Engineer: The target is a TIGR02301 family protein from Alphaproteobacteria. The site is a mostly helical surface with a few loop residues, and the binder is a nanobody.

Target sequence: MSGLPARAQSAAPGQETPAAPYDADLQRLAEVLGSLQYLRTVCGANEGQKWRSEMQALIDAEAPSGERRRQIVARYNRGYRGFEQTYRTCTPAADLAIRRYLEEGARIAREITARYAN

Starting nanobody: DVQLVESGGGLVQAGGSLRLSCAASGFTFSDYVMSWGRQAPGKGREWVSGILKLSGAAYYASSVKGRFTISRDNAKNTLYLQMNNLKPEDTALYYCATEGDDEDGLPGQPHYWGQGTQVTVSS

Backbone model:
């Protein structure tokens, strides 16, 4: 029983994909994207739904359904809602957080690509 | 019953202005990020603008930035879209939507839509 295939070739919507070694990185990236969507909006960057659209494209490709998707979405929502509750206006602290999240998001994206692009 | 009822559409010449309204009922309006979307003939739905529930910060699609202004009045359960410098490309059915989050959805995922109001911009 324990020898069954661990990895499905996923492309079908609605089919749960197995956990991946980069899921911690994906979840952190999701939190960064959610934080940026809120902070950039409240600070008047006027980028529309840029970060949400990037997150949506990511989950559609990597985890279109199931518990894996829910965990990634929950992390995005944690980032978004965490700042929404405490940052009603654009402050210098919000600007600092934006700079840090932009750097972190870029770093995570590069690391995922470098480590798992085989 | 949840209802979103748009009004204010019509025929207008390019360069003109219209103000759309969306009357909301059947839910707690102030609990939702609200948005406007549009659908041109033969095309898919396009997000136009959103407005945050707490701060009231507005954000826009690049195609309408600088010409459209979204606003809300939580006391009246009403969402507005002021559309200035209209172009023929703005011709579409305009609808308001709730942007909610559920456990499975990102913030900004539409939950309810109105029937829409037609905006036609002639050259």
């Amino acid at each position: 029983m324990s020898g069954l295939p661990a990895r499905a070739q996923s492309a079908a919507p609605g089919q749960e994909t197995p956990a991946a070694p980069y899921d911690a990185d994906l979840q952190r990236l999701a939190e960064v994207l959610g934080s940026l969507q809120y902070l950039r909006t409240v600070c008047g960057a006027n980028e529309g739904q840029k970060w949400r659209s990037e997150m949506q494209a990511l989950i559609d490709a990597e985890a279109p359904s199931g518990e894996r998707r829910r965990q990634i979405v929950a992390r995005y929502n944690r980032g978004y809602r965490g700042f929404e509750q405490t940052y009603r206006t654009c402050t210098p602290a919000a600007d600092l957080a934006i700079r840090r999240y932009l750097e972190e998001g870029a770093r995570i994206a590069r690391e995922i690509t470098a480590r798992y692009a085989n | 019953d949840v209802q979103l009822v748009e009004s204010g559409g019509g025929l207008v010449q390019a360069g003109g202005s219209l103000r759309l309204s969306c009357a909301a009922s059947g839910f707690t309006f102030s609990d939702y990020v609200m948005s406007w979307g549009r659908q041109a003939p033969g095309k898919g739905r396009e997000w136009v603008s959103g407005i945050l529930k707490l701060s009231g910060a507005a954000y826009y699609a690049s195609s309408v930035k600088g010409r459209f202004t979204i606003s809300r009045d939580n006391a009246k359960n009403t969402l507005y879209l002021q559309m200035n410098n209209l172009k023929p490309e703005d011709t579409a059915l305009y609808y308001c939507a709730t942007e909610g989050d559920d456990e499975d959805g990102l913030p900004g995922q539409p939950h309810y839509w109105g029937q829409g109001t037609q905006v036609t911009v002639s050259s």

How do they meet?

Analyst: All structures and binding outcomes here are computed, not measured. Numbering runs sequentially along each chain, without an antibody scheme. In the binder's CDR3 loop, Leu106 rests against target Arg52, Met55, Gln56, Val73 and Tyr76, while binder Asp101 forms a salt bridge with target Arg81. CDR2 covers target Tyr38, Thr41 and Glu84, and the framework meets the target loop around Gly48.

Engineer: If a variant with Leu54Ala and Asp101Arg were built, would it beat the starting design?

Analyst: Probably not; it is predicted to fall short. Binder Leu54 lies against target Glu84, and binder Asp101 pairs with target Arg81. The variant has no reliable placement. Arginine facing arginine may be repulsive, but the shortened leucine could also matter.

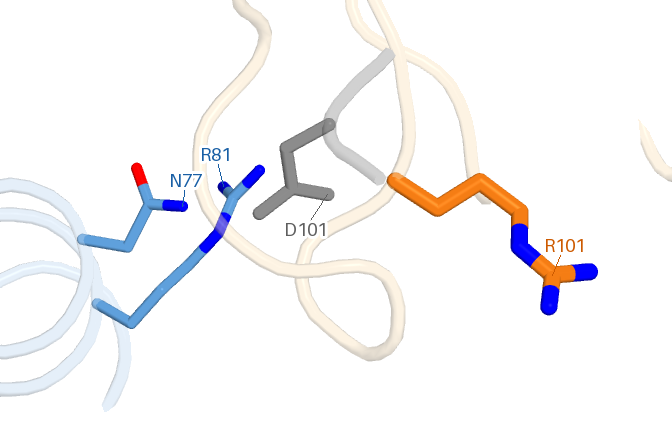
Asp101Arg is laid onto the earlier pose near target Asn77 and Arg81, with the old side chain gray, the new one orange and target residues blue. Only one of the repeated predictions is pictured each time, with dashes for its possible hydrogen bonds; only those that persist from model to model count as bonds in the text.

Engineer: Is Leu54Gly with Leu106Phe deleterious to binding?

Analyst: Yes, severely so in the prediction. The new contacts are uncertain. A rigid phenyl ring may fit poorly where binder Leu106 nestles by target Met55 and Tyr76, while glycine removes the side chain that meets target Glu84.

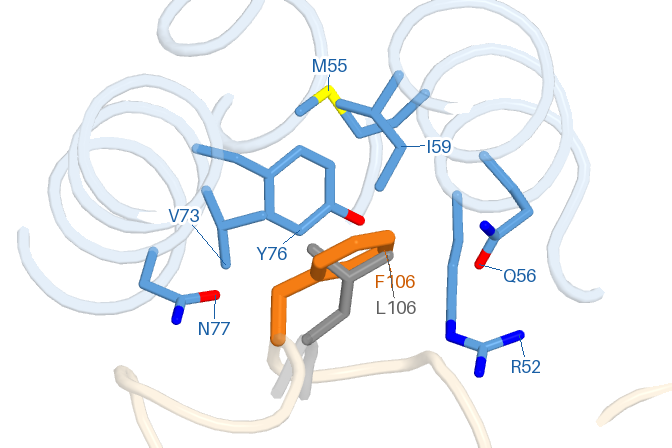
Leu106Phe is shown with target residues including Met55, Ile59, Val73 and Tyr76.

Engineer: Does Asp101Ile with Gly108Glu improve binding, or is it a liability?

Analyst: It is a large predicted liability, with no dependable bound structure. Isoleucine cannot keep the salt bridge to target Arg81. Binder Gly108 only grazes target Gln49 and Arg52, and glutamate there might crowd or stiffen the loop.

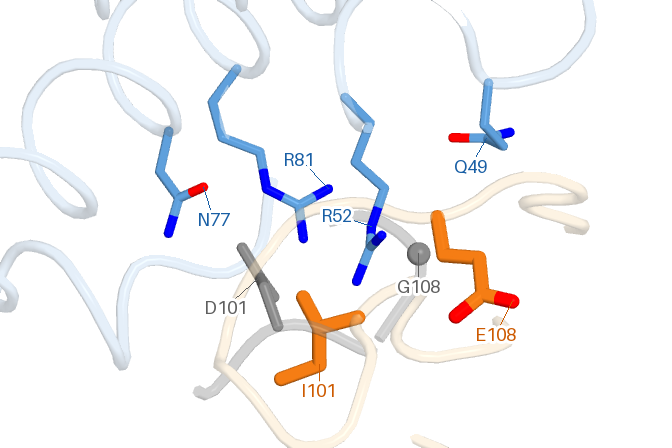
Asp101Ile and Gly108Glu appear with target Gln49, Arg52, Asn77 and Arg81.

Engineer: Would Val33Ile with Asp102Asn outperform the starting design?

Analyst: Probably not; modelled binding is weaker. Binder Val33, in CDR1, has no consistent target contact, and Asp102, in CDR3, only brushes target Asn77. The variant cannot be placed reliably, and these contacts don't explain the loss.

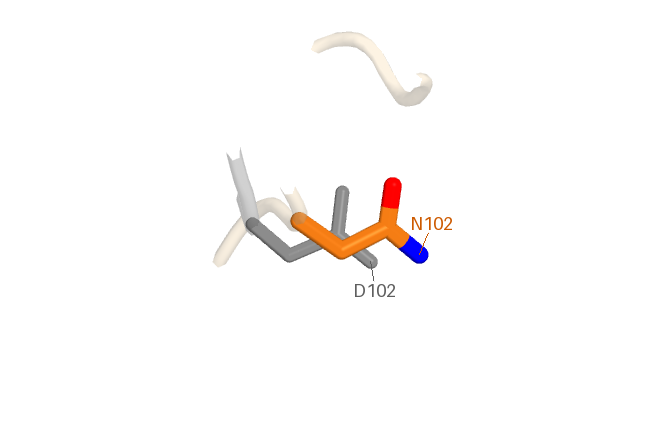
Asp102Asn is shown with no target residue close enough to draw.

Engineer: Is Lys53Val, in CDR2, harmful to binding?

Analyst: Yes, it is predicted to be very harmful. Binder Lys53 hardly reaches target Glu84, yet with valine the binding geometry becomes uncertain. Since this is a lone substitution, I infer that length or positive charge matters here.

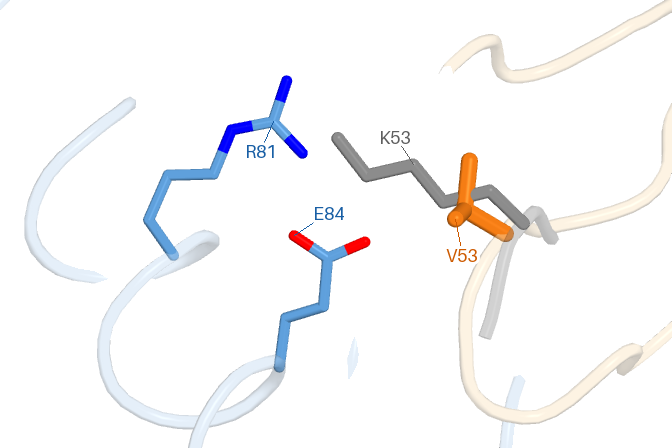
Lys53Val is laid onto the earlier pose beside target Arg81 and Glu84.

Engineer: Does Ala57Pro with Asp104Ile help or hinder?

Analyst: It is expected to hinder binding greatly. Binder Ala57 skims target Thr41 and Val42, while binder Asp104 sits loosely by target Arg69, Arg70 and Val73. No trustworthy arrangement emerges. Proline may distort CDR2, or isoleucine may suit the charged surroundings poorly.

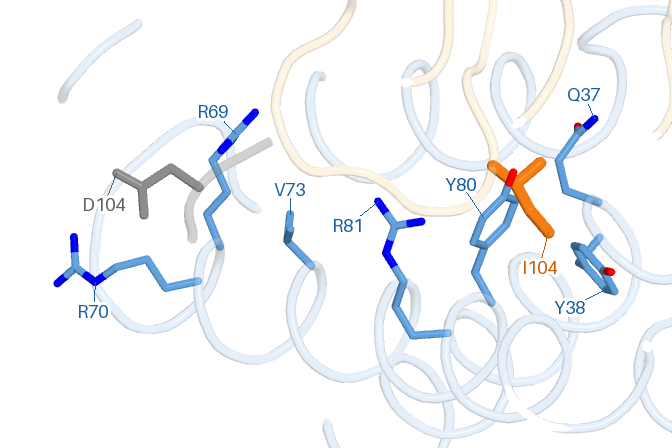
Asp104Ile is laid onto the earlier pose, with target residues including Arg69, Arg70 and Val73.

Engineer: Would a variant carrying Val33Asn and Lys53Arg beat the starting design?

Analyst: Most likely, yes, by a wide predicted margin, and it becomes the current lead. Where valine had no steady partner, binder Asn33 hydrogen-bonds to target Tyr80. Binder Arg53 turns lysine's faint contact with target Glu84 into a salt bridge, and the backbone of binder Gly100 gains a hydrogen bond to target Arg81. Both new side chains find polar partners, so neither gets sole credit.

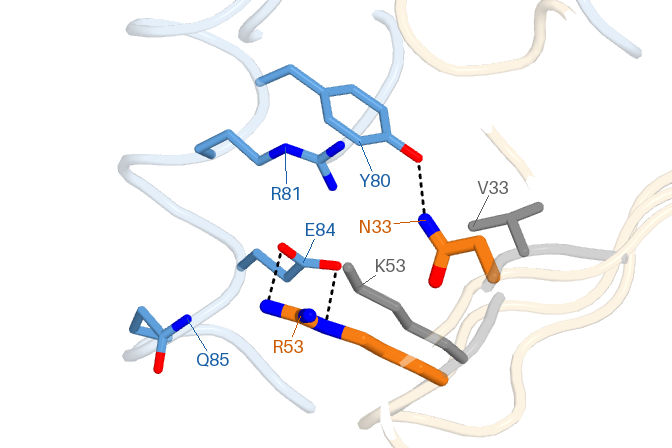
Lys53Arg and Val33Asn appear with target Tyr80, Arg81, Glu84 and Gln85.

Engineer: Is adding Asp104Asn and Gly105Thr to that lead deleterious?

Analyst: No, it is predicted to be advantageous, and both carry forward. Binder Thr105 makes a backbone hydrogen bond to target Asn77, which glycine only brushes in the previous lead. However, binder residue 104 loses its backbone bond to target Arg69, and binder Asp101 loses its salt bridge to target Arg81. The contacts alone don't explain the gain; threonine may steady the loop.

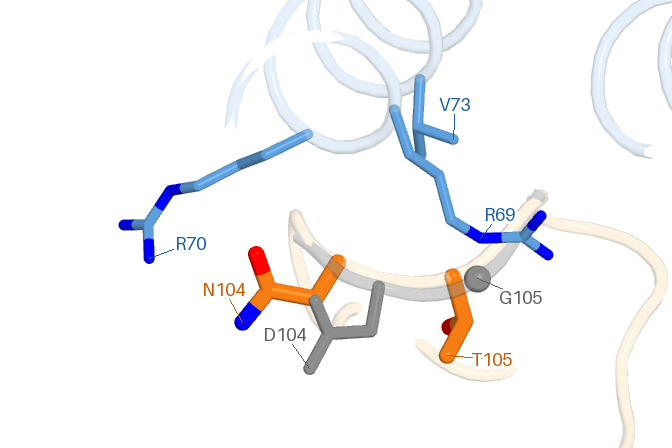
Asp104Asn and Gly105Thr are shown with target Arg69, Arg70 and Val73.

Engineer: Is Arg53Asn with Thr105Phe an improvement or a liability?

Analyst: A major liability, by the prediction. Binder Asn53 loses the salt bridge to target Glu84, while binder Phe105 keeps the backbone bond to target Asn77. New contacts from binder Asn33 and Leu54, to target Glu84 and Gln85 respectively, don't compensate. The lost charge is a plausible cause, though the bulky ring may contribute.

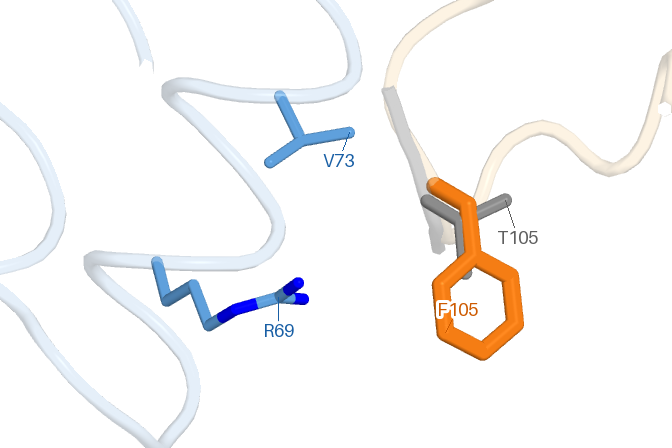
Thr105Phe appears beside target Arg69 and Val73.

Engineer: Would Glu99Phe with Glu103Trp bind better than the current lead?

Analyst: Probably not; it is computed to fall far short. In CDR3, Glu99 hydrogen-bonds to target Tyr80, and binder Glu103 makes a backbone bond to target Asn77. The variant's placement is unresolved. Trading acids for large aromatics may be a poor match for this arginine-rich surface.

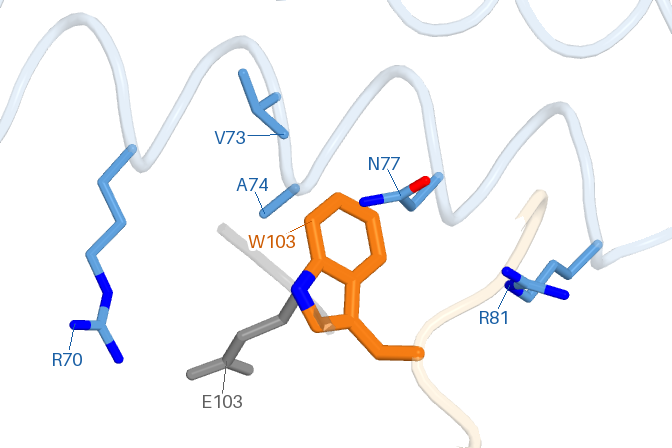
Glu103Trp is laid onto the earlier pose near target Arg70, Val73, Ala74, Asn77 and Arg81.

Engineer: Does Pro107Ala damage binding?

Analyst: No, predicted binding improves, and it joins the current lead. Binder Pro107 lies against target Tyr76, Asn77 and Tyr80. Alanine touches target Tyr80 and Arg81 and makes a backbone hydrogen bond to target Asn77, perhaps because it has the amide hydrogen that proline lacks. Elsewhere, binder Leu54 gains contact with target Gln85, while binder Glu99 and Gly100 lose hydrogen bonds.

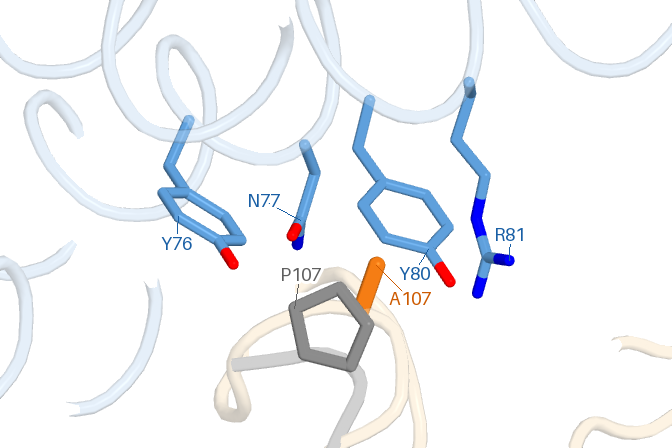
Pro107Ala is shown with target Tyr76, Asn77, Tyr80 and Arg81.

Engineer: Does Glu103Leu with Leu106Tyr strengthen binding or weaken it?

Analyst: It sharply weakens modelled binding. The binder shifts, and its Tyr106 lies against target Arg81, outside the patch around target Met55, Val73 and Tyr76. Binder residue 103, previously peripheral, occupies that patch with its new leucine. This suggests the patch prefers an aliphatic side chain, even at the cost of rearranging the interface.

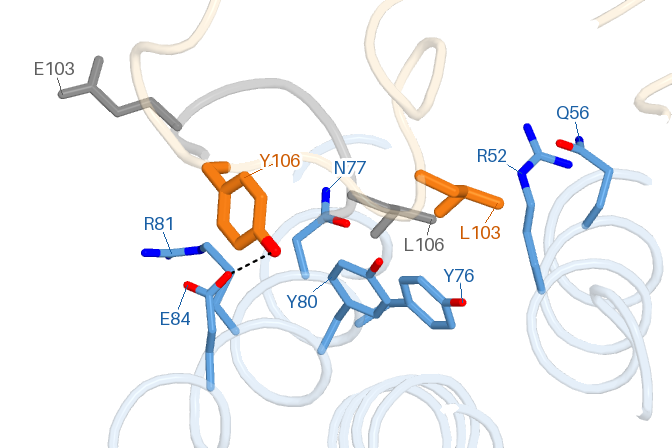
Leu106Tyr and Glu103Leu appear with the old binder laid onto the new pose, near target residues including Arg52, Tyr76 and Arg81.

Engineer: If Leu52Val and Leu106Ile were combined, would they beat the current lead?

Analyst: Probably not; they are predicted to be about even, so the lead stands. Binder Val52 keeps target Tyr38 but exchanges target Thr41 for Glu84. Binder Ile106 retains target Arg52, Val73 and Tyr76 while losing Met55, Gln56 and Ile59. Binder Asp102 also loses its bonds to target Asn77 and Arg81. A new hydrogen bond from binder Ser55 to target Tyr38 may help offset this.

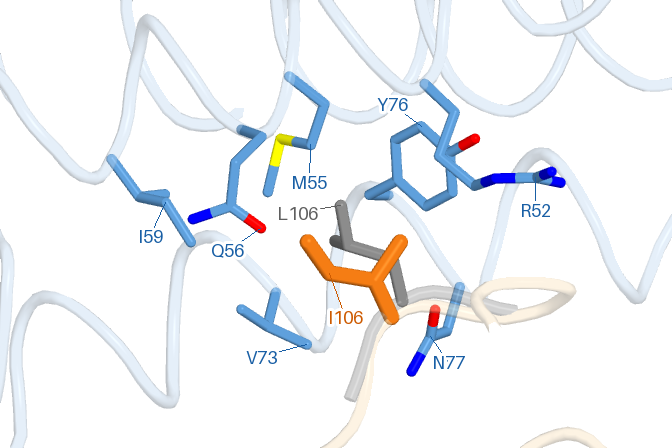
Leu106Ile is shown with target residues including Arg52, Met55, Val73 and Tyr76.

Engineer: Is Asn33Glu deleterious?

Analyst: No, it is neutral in the prediction, and isn't kept. Binder Glu33 preserves the hydrogen bond to target Tyr80 and adds a salt bridge to target Arg52. CDR2 meanwhile loses contacts with target Val42, Arg52 and Gln85, which may cancel the benefit.

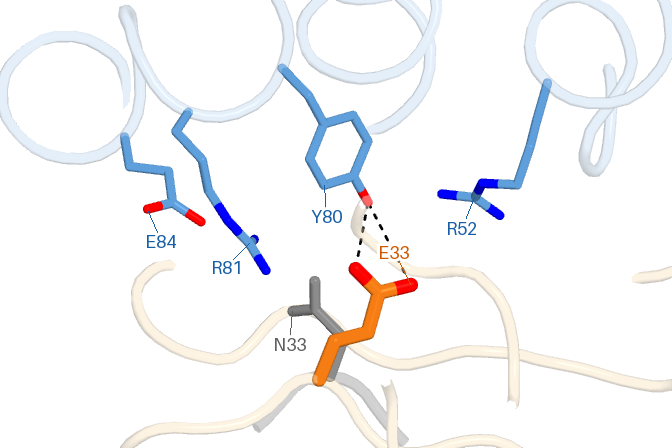
Asn33Glu appears with target Arg52, Tyr80, Arg81 and Glu84.

Engineer: Does Leu54Glu improve binding, or is it a liability?

Analyst: Neither; expected binding is about the same, and leucine stays. Binder Leu54 lies along target Glu84, Gln85 and Arg88, whereas glutamate concentrates on Arg88 with a salt bridge. Charge pairing seems to be an even trade for the broader contact.

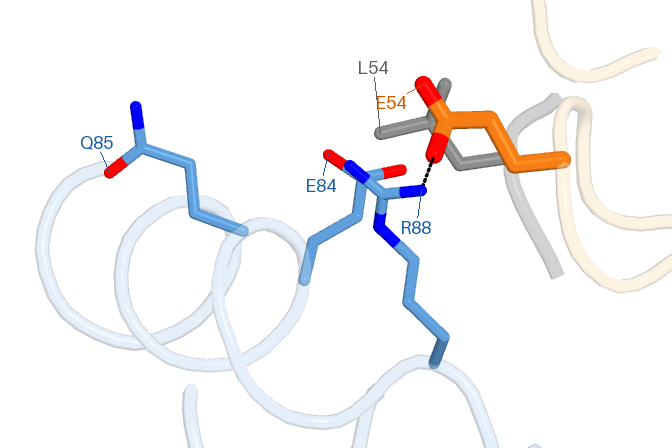
Leu54Glu is shown beside target Glu84, Gln85 and Arg88.

Engineer: Would Arg53Asn with Leu106Val surpass the current lead?

Analyst: Probably not; its predicted binding is weaker. Binder Asn53 again gives up the salt bridge to target Glu84, and the shorter binder Val106 no longer reaches target Met55, Gln56 or Ile59. Either loss could be responsible.

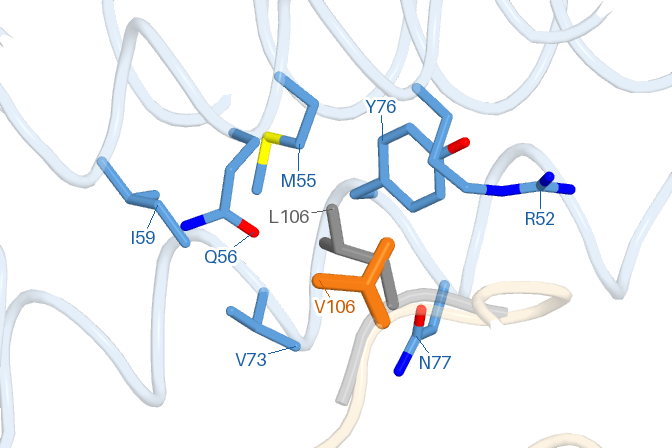
Leu106Val appears with target residues including Met55, Gln56, Ile59 and Tyr76.

Engineer: Is Asp102Gln with Ala107Phe detrimental to binding?

Analyst: Yes, the prediction is unfavorable. Binder Gln102 replaces a salt bridge to target Arg81 with a hydrogen bond, and binder Glu99 loses its bridge to the same arginine. Binder Phe107 keeps alanine's contacts and adds packing against target Asn77. Weaker charge pairing may be the cost, but the substitutions cannot be separated.

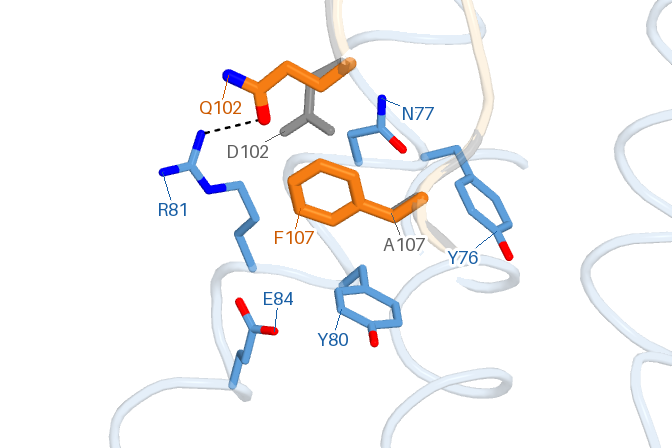
Ala107Phe and Asp102Gln are shown with target Tyr76, Asn77, Tyr80, Arg81 and Glu84.

Engineer: Which design comes out best overall?

Analyst: The one carrying Val33Asn, Lys53Arg, Asp104Asn, Gly105Thr and Pro107Ala. It is predicted to bind far better than the start, with a confidently modelled interface.

Its sequence: DVQLVESGGGLVQAGGSLRLSCAASGFTFSDYNMSWGRQAPGKGREWVSGILRLSGAAYYASSVKGRFTISRDNAKNTLYLQMNNLKPEDTALYYCATEGDDENTLAGQPHYWGQGTQVTVSS

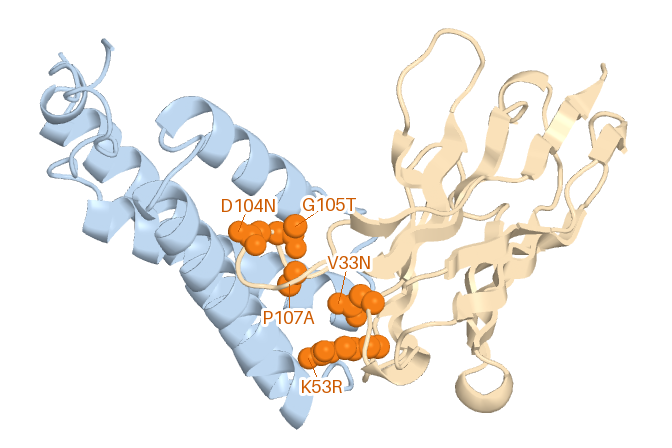
The whole final complex has the target in pale blue, the binder in pale orange and the side chains that differ from the start as orange spheres.

Engineer: What does this target want from a binder?

Analyst: The predictions favor an aliphatic anchor surrounded by polar partners. Binder Leu106 fills the patch around target Met55, Ile59, Val73 and Tyr76, and isoleucine is tolerated there alongside Leu52Val. They favor arginine at binder position 53 for target Glu84, and a hydrogen-bonding asparagine or glutamate at binder position 33 for target Tyr80.

In CDR3, acidic Glu99 and Asp102 pair with target Arg81, while binder Thr105 and Ala107 make backbone bonds to target Asn77, with alanine preferred over proline at 107. Binder Trp47, Leu52 and Tyr59 cover the target stretch from Tyr38 to Gln49, and binder position 54 accepts leucine or glutamate.

The predictions argue against short, uncharged residues at binder position 53. They also discourage aromatics at 106 and replacing CDR3 acids with hydrophobic or positive residues, although that evidence comes from paired substitutions. An added salt bridge need not improve predicted binding when other contacts are lost with it.